Side-chain changes in a minibinder against a bacterial DUF4404 protein

The target was a bacterial DUF4404 domain-containing protein: MIQDRLDKIEDKLKQSNTIKDNDKAELLNLVKTLRKEIADLSRTHHEQAESVAGFAELSAHEATRSEKSLELFNLSIEGLTSSVQGFEVSHPRLVELINTFCTMLARLGI

The starting binder was a helical miniprotein of 80 residues: SALEEAVGLLEEMLENPEKAKEIAKKVEKVVEKANESPEVKFGIKYFAAGIRQGAKDLDNPYEFGREVLKKARKELAASQ

Predicted structure:
């Protein structure tokens, strides 16, 4: 479920032919850290952790699709950032990681 | 409520694929007025916009749209 979505994100990033090697390595490292922070959130806020993982997968899909849509990408990013809203105090690392993840996805040519 | 109306339109869209693009445009306008959870609102907007655009990989929008509908129905029931 949550871990399956993170596996799909890693697969999309690894399979991309358009992501530069340095960016791909950095994104894959971010996903590893996100996996830990989302698992931590899921211990007390399971449904919220599912939303975060779901929007993260969606954002990665939109960032790596062959026919990109800025509108769909922006909506997925807004959903992702909204899903961690309110956790800035209790899970500050997660919020920071999500913001960094969104920034790096935007660099993929959207 | 705007969320309740948007949910009904999403259900109609899923049941009527031939009218999906037309209904999706209505969903986008109606959900903009919803004051409920921002993540649910953006999920609905994403689903509707994906259908409107005829985006390839429609399986992701439909799968995600069904999950968003479940969350929206829970919020509507809780507000009773």

All structures and binding outcomes here were computed from a model of the interface, and none was measured.

The site centered on target residues F55, L58, L72 and L75, surrounded by serines and charged side chains. From binder helix 3, Y46 lay against the three leucines and hydrogen bonded to target E62, while F42 covered target E78 and G79. Binder E39 made polar contacts at one end of the site, and R52 and Q53 at the other. Helix 4 contributed F64, K71 and K74. Each design was made from, and compared with, the best so far, called the incumbent.

The predicted interface for E39Q/R52K was worse than that of the incumbent. Glutamine at binder position 39 lost the hydrogen bonds to target Q48 and S51 and the packing against F55. The lysine, shorter than arginine, only grazed target E71, where there had been a salt bridge. Either loss could have been responsible.

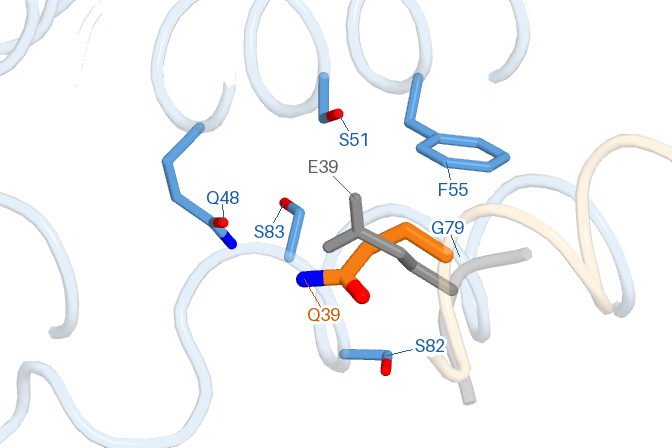
E39Q beside target Q48, S51 and F55, with the old side chain gray, the new one orange and target residues blue. These views use one predicted model apiece and draw its polar contacts as dashes; a bond that most other predictions lack is treated as absent in the text.

The computed effect of E28R/K71T/K74Y on binding was a large reduction. The complex could not be modelled reliably, so the new contacts were unknown. In helix 4, K71 had hydrogen bonded to target S51 and K74 had paired with target E47. Reversing the charge of binder E28, near target E71, might have relieved repulsion, but no net benefit appeared.

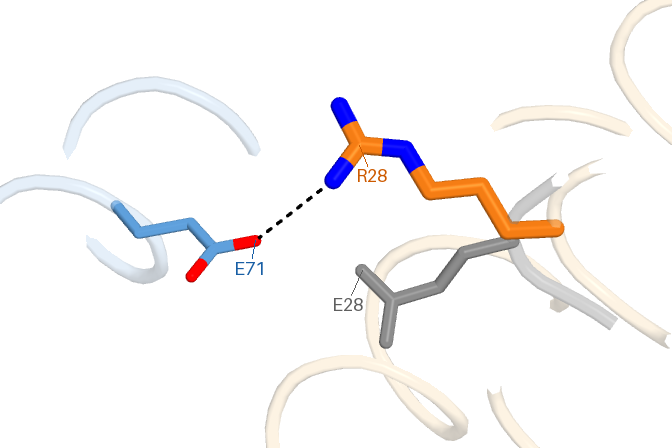
E28R near target E71.

Applied to the incumbent, N60Y/K71S/K74H was predicted to be about neutral for binding, and was not kept. The new loop tyrosine rested against target H61, while helix 4 gave up its bonds to target S51 and E47. Either the two lysines mattered little, or the added packing made up for them.

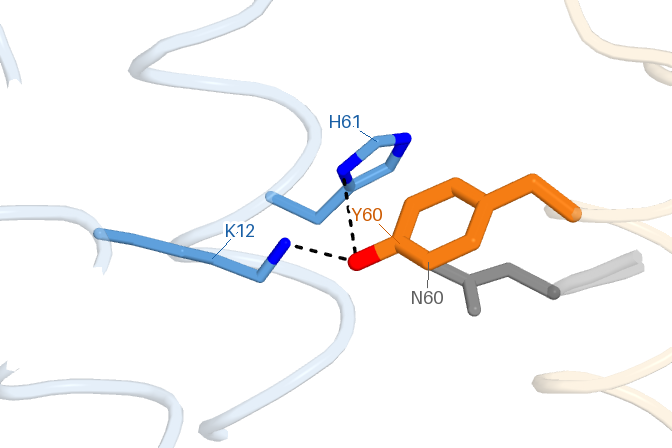
N60Y with target K12 and H61.

The modelled interface for Q53L/E67D was roughly equal to that of the incumbent, which stayed in place. Leucine preserved the contact with target L72 but could not hydrogen bond to target S69 and E71. In helix 4, D67 gained a salt bridge to target R5, so a loss and a gain may have cancelled.

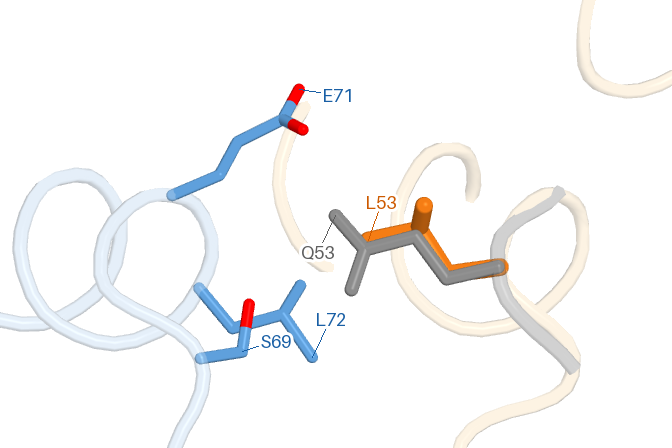
Q53L with target S69, E71 and L72.

The predicted effect of Y46Q/A49I was a sharp drop in binding, and the model found no dependable placement for the binder. Glutamine removed the ring that had lain among the target leucines. Isoleucine added branched bulk where alanine had just reached target E71, L72 and L75. Lost packing and crowding were both plausible causes.

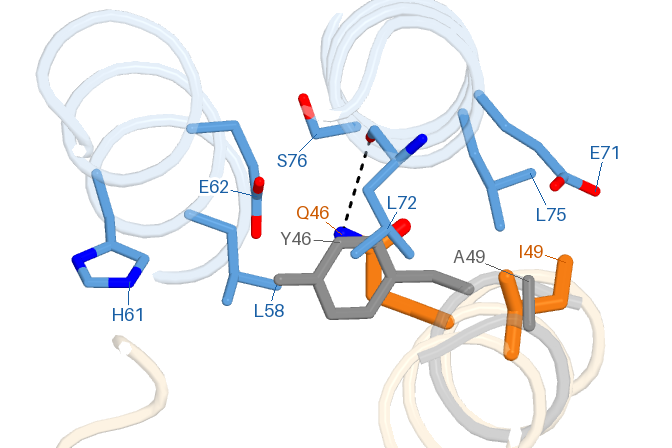
Y46Q and A49I with target L58, E62, L72 and L75.

In the model, R52Y/A55L strongly disfavored binding. Tyrosine replaced the salt bridge to target E71 with a hydrogen bond, and the loop leucine settled against target L72. The extra hydrophobic contact apparently did not repay the lost charge pair, although the leucine may have carried a cost of its own.

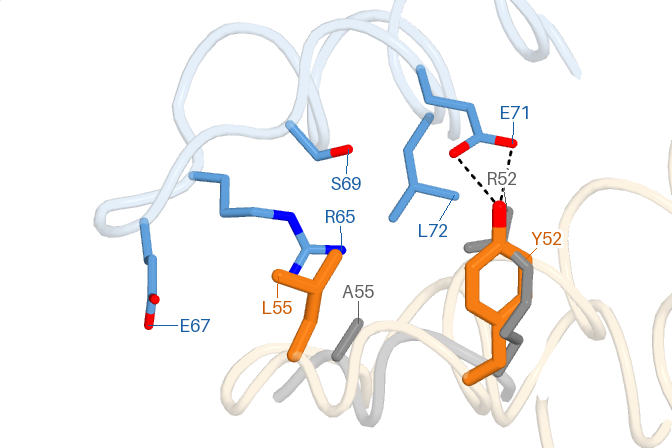
A55L and R52Y with target R65, E71 and L72.

The computed interface for F42T/R52Q/K56D was poorer than the incumbent's. Threonine still touched target E78 and G79 and also reached L75. However, binder Q52 lost hold of target E71, and D56 lacked the backbone hydrogen bond to target R65. Removing two positive charges and adding a negative one probably suited this acidic surface badly.

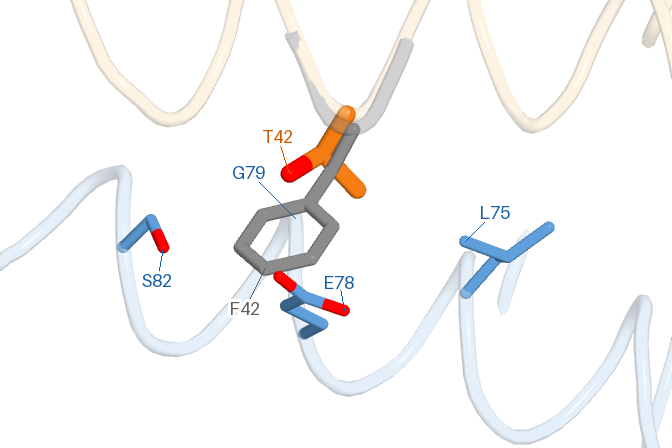
F42T with target L75, E78, G79 and S82.

The expected effect of P17L/A49L/A55E on binding was a large reduction, with no trustworthy model of the complex. Binder P17, in helix 2, had lain outside the interface, whereas A49 and A55 had both brushed target L72. A larger residue at 49 had again accompanied an uncertain structure, which suggested limited room there without proving it.

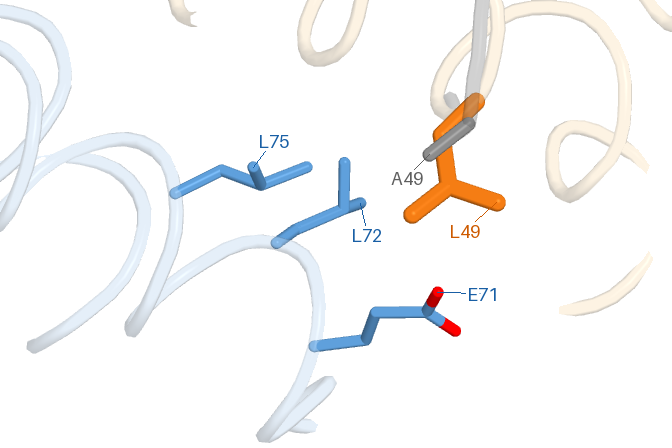
A49L with target E71, L72 and L75.

Applied to the incumbent, F42L/R52T/F64R was predicted to disfavor binding heavily. Leucine maintained the packing on target E78 and G79, but threonine lost the salt bridge to target E71. Arginine did not replace the contacts of binder F64 with target F55 and L58, a nonpolar patch ill suited to a charge. The bonds from binder E39 to target S51 and from binder K74 to target E47 also disappeared.

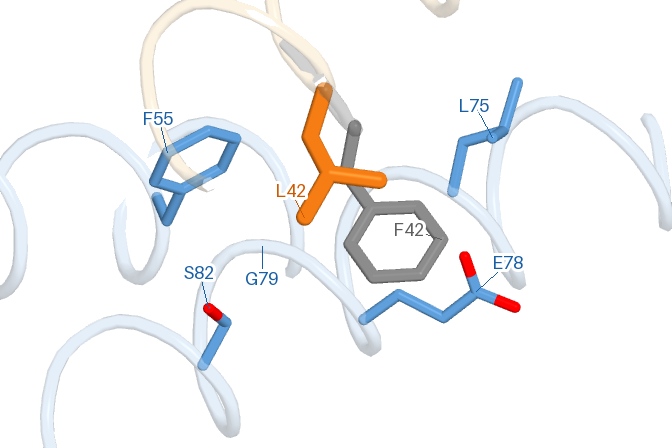
F42L with target F55, E78 and G79.

The predicted interface for A6L/E39D was far better than that of the incumbent, and this design took its place. Aspartate retained the charge and the hydrogen bonds to target Q48 and S51, though it no longer leaned on target F55. Binder F42 gained contact with target S82. Position 6, in helix 1, made no lasting target contact as either residue. Leucine might have firmed up the binder's fold, but the contacts did not explain so large a gain.

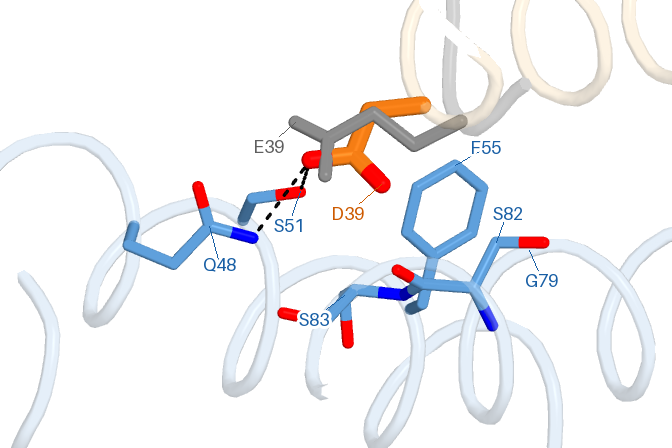
E39D with target Q48, S51, F55 and S83.

Judged against the new incumbent, the computed effect of F42L/G43K/K74G was a reduction in binding. Binder L42 and K43 both reached target F55, but glycine at 74 abolished the salt bridge to target E47. That loss, a more flexible helix 4, or a charge placed beside a nonpolar ring could each have outweighed the new packing.

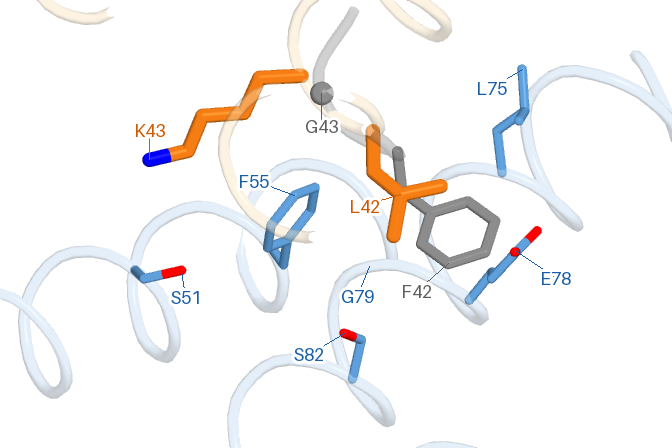
F42L and G43K with target F55, E78 and G79.

In the model, A34S/E36L/D39E favored binding, and this design became the incumbent, with A6L retained. The restored glutamate held the hydrogen bonds to target Q48 and S51 and extended its packing to target F55 and S82. Neither loop position, 34 or 36, engaged the target before or after. Since the opposite change at 39 had also been part of a gain, either acid seemed acceptable, and the loop changes may have helped indirectly.

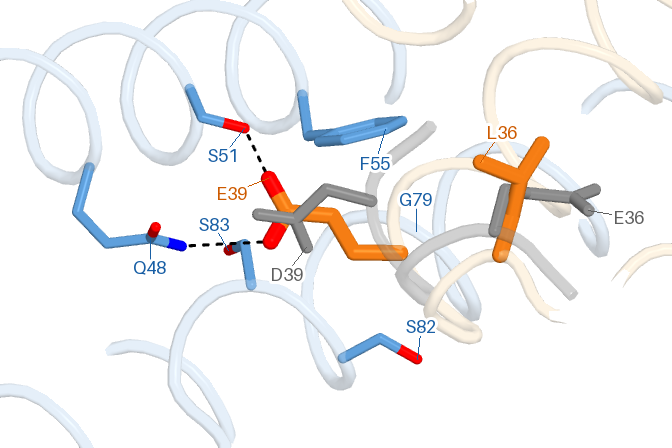
D39E and E36L with target Q48, S51, F55 and S82.

The modelled interface for E28D/F42T was far worse than the incumbent's. Aspartate in helix 2 no longer sat close to the like charge of target E71, and threonine touched target L75 as well as E78 and G79. These contacts gave no clear reason for the decline. Perhaps a small polar side chain covered the surface at target G79 less well than a broad ring, or its branching unsettled helix 3.

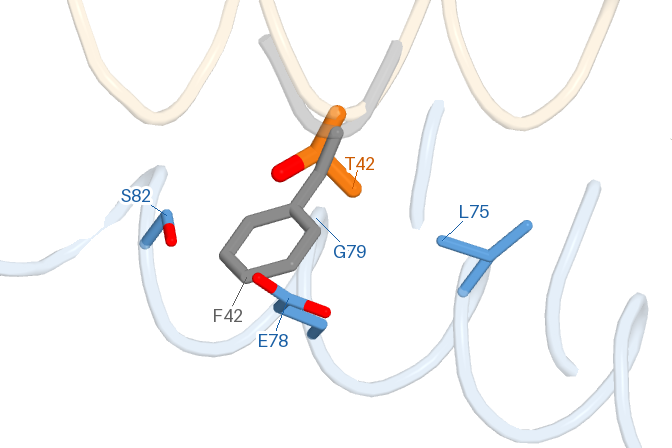
F42T beside target L75, E78 and G79.

The predicted effect of K33S/G43Y/R73K was weaker binding. Binder positions 33 and 73 stayed clear of the target. The tyrosine lay against target F55 and L58, but binder E39 lost its hydrogen bond to target S51, and binder D59 its contact with target H61. As with lysine earlier, bulk at 43 may have cost more in fit than it added in packing.

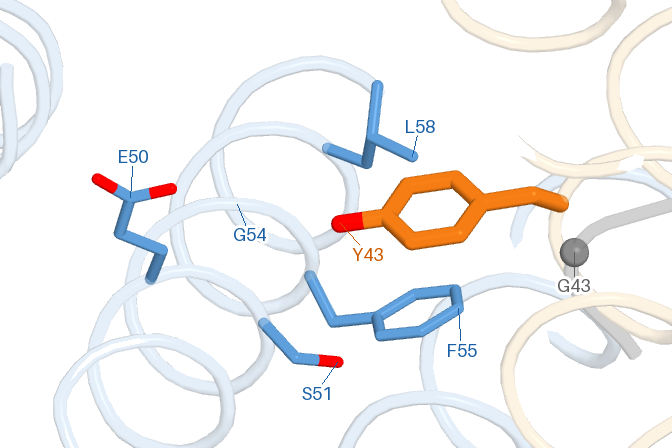
G43Y with target S51, G54, F55 and L58.

Applied to the incumbent, E11A/E39Q/E67Q was computed to disfavor binding. Binder positions 11 and 67 had no stable target contacts in either form. Glutamine at 39 only skimmed the residues that glutamate had held, including target Q48 and S51, and binder D57 lost a salt bridge to target R65. Because the amide is nearly the size of the acid, this pointed to a need for the carboxylate, a stronger hydrogen bond acceptor.

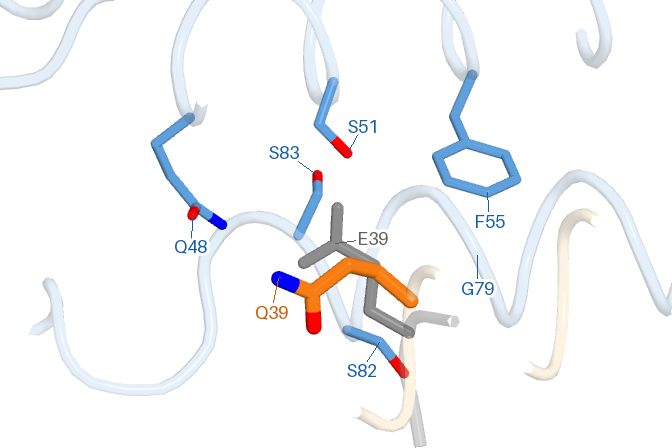
E39Q with target Q48, S51, S82 and S83.

The predicted interface for E28R/E39L was much worse than that of the incumbent. Arginine formed no salt bridge with target E71. Leucine lay against target S51, F55, S82 and S83, but its side chain could accept no hydrogen bonds. Packing alone seemed a poor substitute for the acid, though the arginine may have shared the blame.

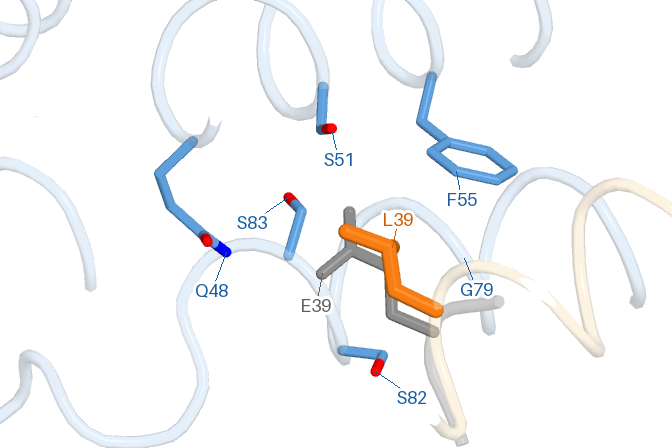
E39L with target Q48, S51, F55 and S83.

The best design overall therefore carried A6L/A34S/E36L: SALEELVGLLEEMLENPEKAKEIAKKVEKVVEKSNLSPEVKFGIKYFAAGIRQGAKDLDNPYEFGREVLKKARKELAASQ

Its interface was modelled with confidence, and its predicted binding was far better than that of the starting binder. None of the three changed residues made steady contact with the target, so their influence was presumably indirect. In this complex, binder loop residues D57 and D59 formed salt bridges with target R65 and K12, respectively.

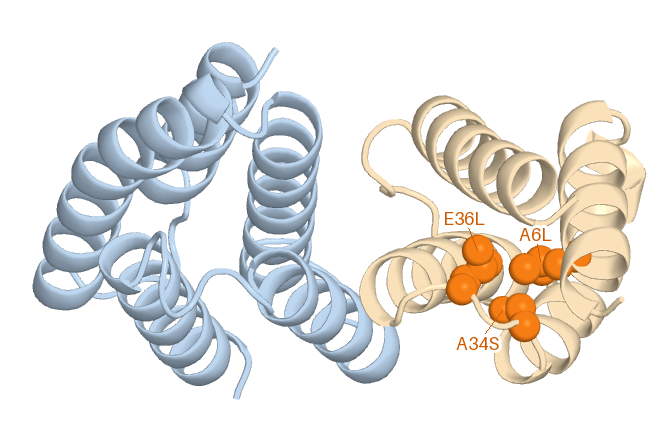
The final complex, with the target pale blue, the binder pale orange and the side chains changed by A6L/A34S/E36L as orange spheres.

The predictions favored a binder whose helix 3 carried the interface, although grouped changes left each preference an inference. Position 39 called for an acid, glutamate or aspartate, to accept hydrogen bonds from target Q48 and S51. The best designs kept aromatic rings at 42 over target G79, at 46 among the target leucines and, in helix 4, at 64 against target L58. They also kept arginine at 52 opposite target E71. Binder Q53, K71 and K74 appeared more replaceable, at least when other contacts were gained.

The predictions argued against neutral residues at 39, bulk at 43, 49 or 55, and loss of the aromatic rings or R52. They favored preserving that binding face and supporting it with the changes outside it, leucine at 6 and 36 and serine at 34.